# Fitting a nanobody to an Aspergillus Ecp2 domain protein

The nanobody covers a largely helical surface of an Ecp2 effector protein domain-containing protein from Aspergillus, where nonpolar and charged side chains lie side by side, bordered by strand and loop residues.

Target sequence: MRLSLITLFAAPFAAMTSAHTVNCWGKALHPEKNDLETIIRYVNKRIAIAKEAGTWINEVIHPNSCVYIACVKDLAISVRACNIGKQTIRPSLQNVANTMNVILNDCTEEYDGKKVSGGVVDHPDGYQLIVQEDDTCKY

Starting nanobody: EVQLVESGGGLVQAGESLRLSCAASGSIDHEDFMGWYRQPPGKQREGVAAIFGFGHRVYAESVKGRFAISKANAKNTVYLQMNSLRPEDTAVYYCKVDDKDDDYWGQGTQVTVSS

Backbone model:
Amino acid sequence: MRLSLITLFAAPFAAMTSAHTVNCWGKALHPEKNDLETIIRYVNKRIAIAKEAGTWINEVIHPNSCVYIACVKDLAISVRACNIGKQTIRPSLQNVANTMNVILNDCTEEYDGKKVSGGVVDHPDGYQLIVQEDDTCKY
Amino acid sequence: EVQLVESGGGLVQAGESLRLSCAASGSIDHEDFMGWYRQPPGKQREGVAAIFGFGHRVYAESVKGRFAISKANAKNTVYLQMNSLRPEDTAVYYCKVDDKDDDYWGQGTQVTVSS
């Protein structure tokens, strides 16, 4: 009877999950930490009120487009979620809020005498979250 | 201190419409949201619709597509347009305003939808 070799590649990647990638420094502007915290509180309030209404909030992001999670004129900060894939994605607002906390936790630093917290997360659910100083906001 | 006055409730037949208003008096600085809750007979108060300070809206699944919340900033007034009313929409409707320090509730307005 012939000896059977066990191949090394049988389905090892079918069980793996992707991790997100964080870039705290790059082309993102340096928004103030307190302003990001205000956005996170605002988003958490939206999630809590949706729960009281028995519903969920999903962000619908079409391919090659971005949605603003928040764009706040008085704070000069924006948070965008951009779809870098080929299919429409619908991440929950809770998933997006968790990603904003990754920026807050990993990307807070001193810059020019201020605490700042901004950057970019490439999320395994197919969106890129961008937290930056932004002076173009209308609301 | 903020005082809230609801109006627009009443008795209607199924399929009809009502528009609720909530006028805020007193000083309102920056509010996180304005919204509507309802308490059906013998049930706990539940969220219906909310509009948030940065323009986002939330609706309960049972009212999506039938109810619309709007805000007139110049009048400090939030509205709830209720279309295609059903008997299960029967409840006392309460306006709520939530700022950073406190939440404020109206006294409630009765909506009764007969079949």

Numbering runs sequentially along each chain and follows no antibody scheme. All structures and shifts in binding are computed, with no measurement to confirm them.

At the start, the binder's CDR2 loop covers target Y42, K45, R46 and I49. CDR1 and CDR3 also reach target K45, while the framework meets target E52, A53 and T55. Each round alters the baseline, meaning the best design so far.

## Round 1: F33Y, F52L, F54Y

Q: What happens when two binder phenylalanines become tyrosine and another becomes leucine?

A: Predicted binding is greatly reduced, so the starting design remains the baseline. Binder F33 and F52 rest against target K45 and I49, and binder F54 against target Y42, V72 and Y139. The variant cannot be placed reliably, so the effects of added hydroxyls and a lost ring cannot be separated.

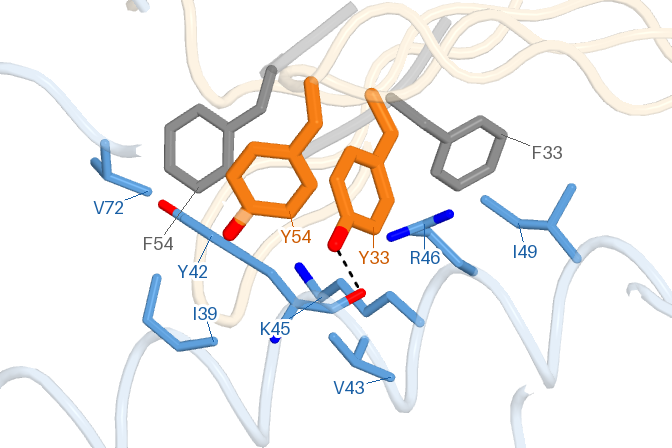
F54Y and F33Y near target Y42, K45, I49 and V72, with old side chains gray, new ones orange and target residues blue. Throughout, dashed lines are the polar contacts of just the one model drawn; the description keeps to bonds found in a majority of the models.

## Round 2: F33Y, F54D, H56E

Q: How do acidic CDR2 residues fare alongside tyrosine at 33?

A: Predicted binding is essentially unchanged, and the baseline stays. Binder D54 and E56 form salt bridges with target R46, and binder D32 gains one with target K45. However, E56 approaches the like-charged target E59, and binder F52 loses its packing against target Y42 and K45. Gains and losses plausibly cancel.

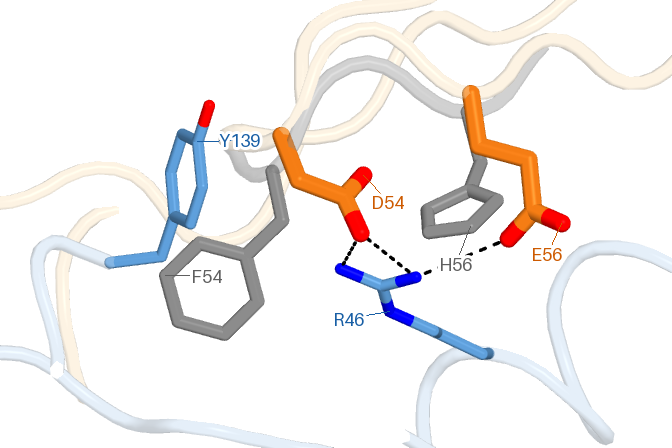
F54D and H56E near target R46 and Y139, with the old binder laid onto the new pose.

## Round 3: F52M, G53I, F54S

Q: What follows from replacing both CDR2 phenylalanines and the glycine between them?

A: The predicted effect is strongly positive, and this becomes the baseline. Binder M52 retains contact with target K45, R46 and I49. Binder I53 lies against target Y42, which glycine only grazed, while binder D32 gains packing there and a salt bridge to target K45. These gains may outweigh the contacts with target Y42 lost at binder positions 52, 54 and 56, though no single change can take the credit.

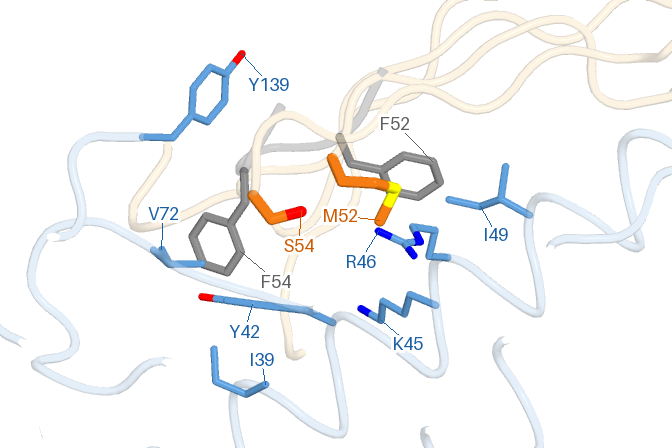
F52M and F54S beside target Y42, K45, R46, I49 and V72.

## Round 4: M52L, H56P, D98Q

Q: What do leucine and proline in CDR2 do, together with a neutral residue at 98?

A: They are predicted to impair binding severely and are dropped. In the baseline, binder H56 hydrogen-bonds to target R46 and the backbone of target Y68, and binder D98 pairs with target K45. The variant has no dependable placement. Proline cannot make histidine's side-chain bonds, glutamine removes a charge, and branched leucine may fit less easily than flexible methionine.

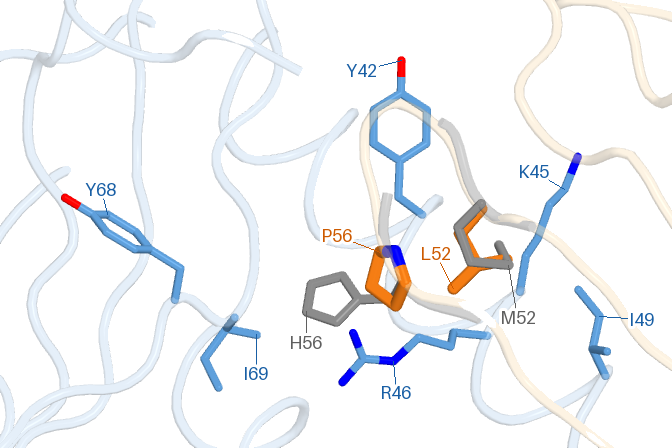
M52L and H56P overlaid on the earlier pose, near target R46, I49 and Y68.

## Round 5: A50D, Y59S

Q: How do aspartate and serine fare at the flanks of CDR2?

A: The pair is computed to be highly unfavorable, leaving the baseline in place. Binder A50 sits against target I49, whereas binder Y59 only brushes target A53 and T55. The new contacts are uncertain, but burying a charge beside isoleucine is a plausible cost.

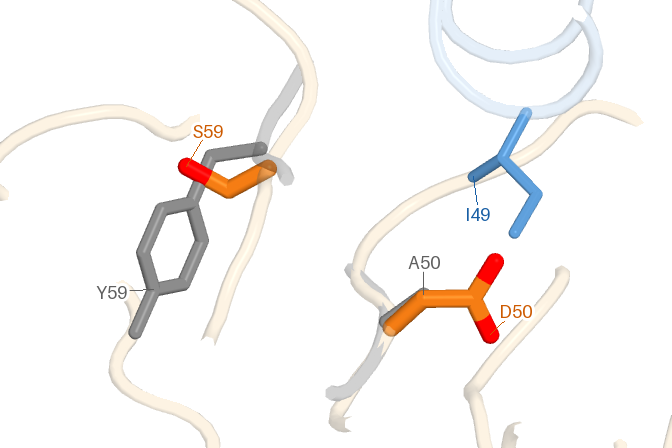
A50D and Y59S overlaid on the earlier pose, with target I49.

## Round 6: H56E, D98Q

Q: What if position 56 gains a negative charge while 98 loses one?

A: Predicted binding is sharply reduced, and neither change is kept. They replace the binder histidine bonded to target R46 and Y68 and the aspartate paired with target K45, and no trustworthy arrangement emerges. H56E was tolerated in round 2, so its effect may depend on the surrounding sequence.

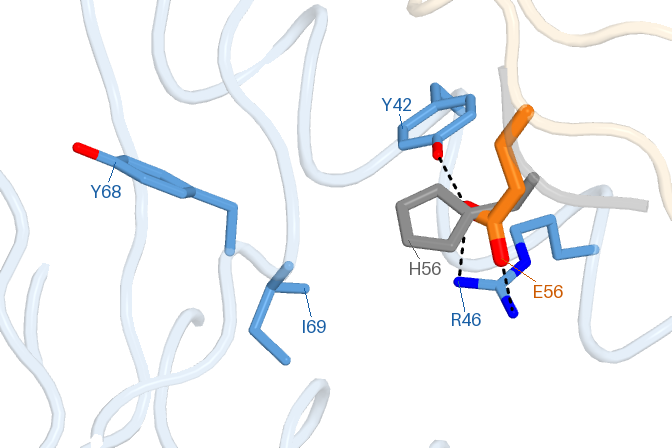
H56E beside target Y42, R46, Y68 and I69.

## Round 7: H30R, I51F

Q: What comes of larger side chains at binder positions 30 and 51?

A: The predicted effect is strongly negative, and the baseline holds. Binder H30 only skims target Y42, as binder I51 does target Y139. Such faint contacts do not explain the result, and the variant's position is unresolved.

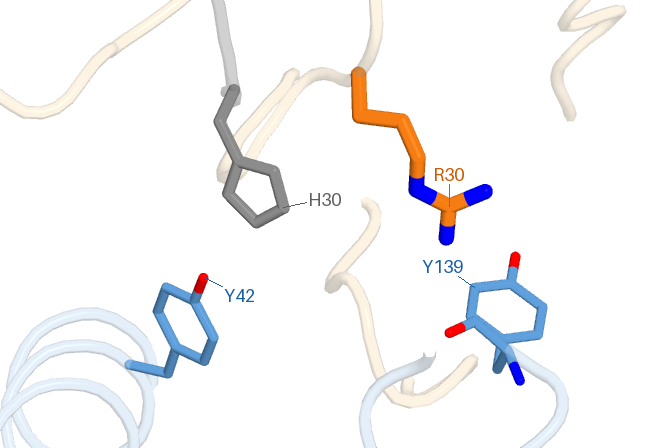
H30R overlaid on the earlier pose, near target Y42 and Y139.

## Round 8: S54Y, D98Q

Q: How does tyrosine at 54 combine with glutamine at 98?

A: The pair is predicted to improve binding and is carried forward. Binder Y54 packs against target Y42 and V72, where serine offered little, and binder M52 and H56 regain contact with that target tyrosine. Binder Q98 holds target K45 by a hydrogen bond in place of the salt bridge. The added packing may outweigh the losses, which include binder D32's salt bridge to target R41.

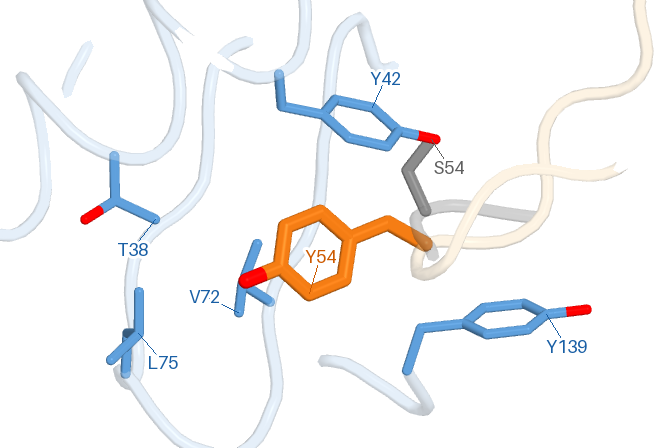
S54Y among target T38, Y42, V72, L75 and Y139.

## Round 9: E31A, I53K

Q: What results from removing an acid in CDR1 and adding a base in CDR2?

A: Predicted binding is improved, giving a new baseline. Binder position 31 has no lasting target contact before or after. Binder K53 leans on target Y42 as isoleucine did, presumably through its hydrocarbon stem, and the backbone of binder Y54 gains a hydrogen bond to the same residue. That bond may help, but neither change is tested alone.

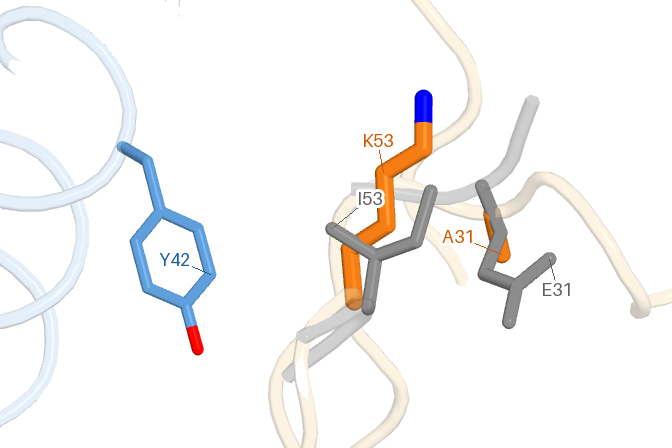
I53K and E31A, shown with target Y42.

## Round 10: Y54V, G55L, V58A

Q: What if binder positions 54 and 58 shrink while 55 grows?

A: This is computed to be very unfavorable and is discarded. In the baseline, binder Y54 covers target Y42 and V72, binder V58 meets target I49 and A50, and binder G55 hardly reaches the target. With no reliable model of the new complex, lost packing and a strained loop remain only possibilities.

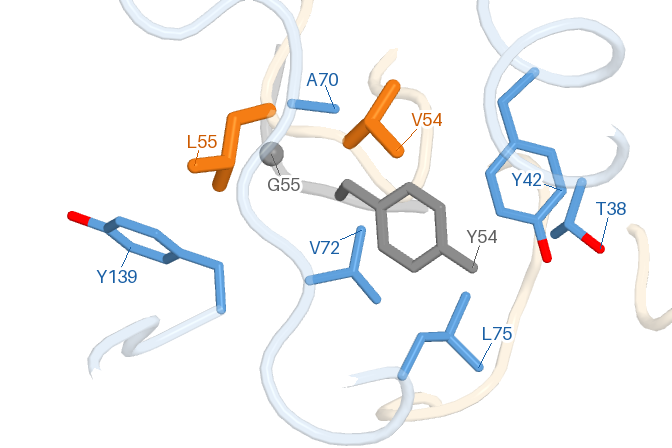
Y54V and G55L near target Y42, V72 and Y139.

## Round 11: M52I, Y54W

Q: How do isoleucine at 52 and tryptophan at 54 fare?

A: They are predicted to impair binding greatly, so the baseline stands. Binder M52 nestles among target Y42, K45, R46 and I49, and binder Y54 against target Y42 and V72. A branched chain or larger ring may disturb this fit, although the new contacts cannot be established.

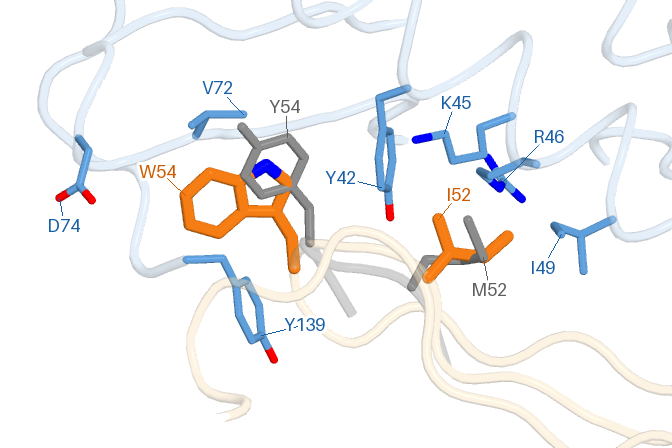
Y54W and M52I overlaid on the earlier pose, near target Y42, R46, I49 and V72.

## Round 12: Y54F, H56P

Q: What happens when 54 loses its hydroxyl and 56 becomes proline?

A: Predicted binding is heavily reduced, and both changes are set aside. Baseline H56 packs against target Y42 and R46 and hydrogen-bonds to target Y42 and the backbone of target I69. The variant lacks a credible placement. Since phenylalanine at 54 made good contacts in the starting design, proline is the likelier cause.

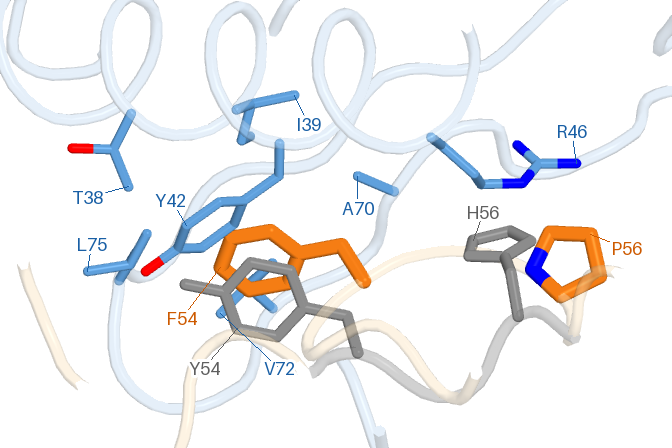
Y54F and H56P beside target Y42, R46 and V72.

## Round 13: G55W, Y59H

Q: What do tryptophan at 55 and histidine at 59 bring?

A: Their predicted effect is markedly negative, and the baseline is retained. Binder G55 and Y59 touch the target only lightly, and the variant's placement is uncertain, so contacts offer no explanation. Glycine may permit a loop shape that larger residues resist, which would also fit round 10.

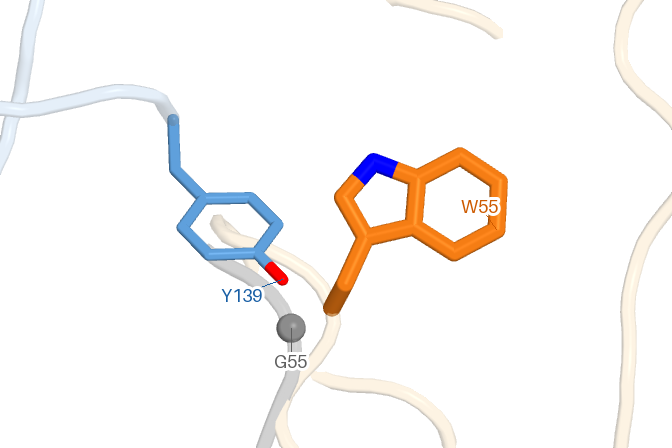
G55W overlaid on the earlier pose, near target Y139.

## Round 14: F33L, A50P

Q: How do nonpolar swaps at binder positions 33 and 50 turn out?

A: They are computed to be strongly unfavorable and are not adopted. Binder L33 packs against target I49 as phenylalanine did, and binder P50 now joins it, while binder Y37 loses its packing against target E52. These modest shifts do not account for so large a drop.

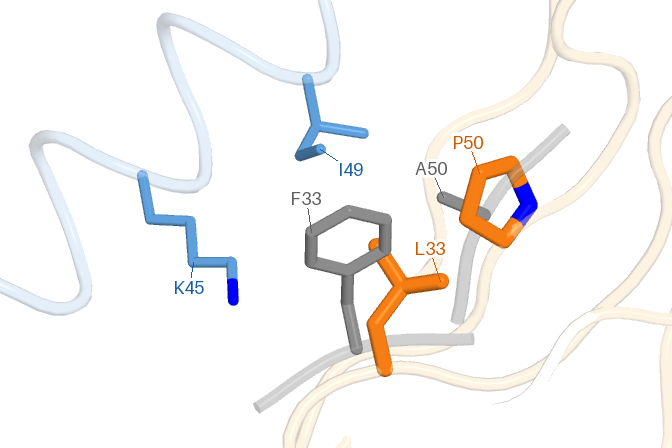
F33L and A50P beside target K45 and I49.

## Round 15: Y54R, Y59L

Q: What if the CDR2 tyrosines become arginine and leucine?

A: Predicted binding is much reduced, and the baseline stays. Binder Y59 only grazes target A53 and T55, whereas binder Y54 lies against target Y42 and V72. Charged arginine may suit that largely nonpolar patch poorly, though the new geometry is too uncertain to tell.

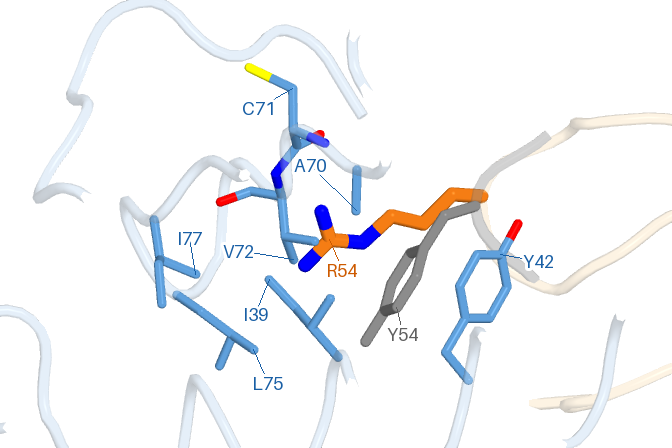
Y54R overlaid on the earlier pose, near target Y42, V72 and L75.

## The resulting design

The best design comes from round 9. It carries E31A, F52M, G53K, F54Y and D98Q relative to the start, with greatly improved predicted binding and a confidently modelled interface.

Final sequence: EVQLVESGGGLVQAGESLRLSCAASGSIDHADFMGWYRQPPGKQREGVAAIMKYGHRVYAESVKGRFAISKANAKNTVYLQMNSLRPEDTAVYYCKVQDKDDDYWGQGTQVTVSS

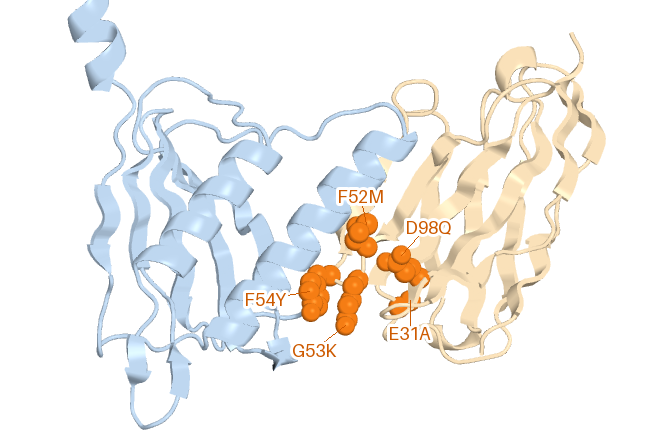
The final complex, with the target pale blue, the binder pale orange and side chains that differ from the start as orange spheres.

## What this target wants from a binder

The predictions favor a CDR2 gathered around target Y42. On the binder, that means flexible methionine at 52, a side chain long enough to pack at 53, tyrosine at 54 reaching target V72, and hydrogen-bonding histidine at 56. Nonpolar binder F33 and V58 cover target I49, while acidic D32 and polar Q98 engage target K45. In the framework, Y37 and the G47 backbone hydrogen-bond to target E52, and E61 to target T55.

The predictions disfavor binders with leucine or isoleucine at 52, bulk at 55, proline at 56, aspartate or proline at 50, or replacements for Y59. Valine, tryptophan and arginine at 54 also appear only in poorly faring variants. Each came with other changes, so these cautions apply most firmly to the combinations tried.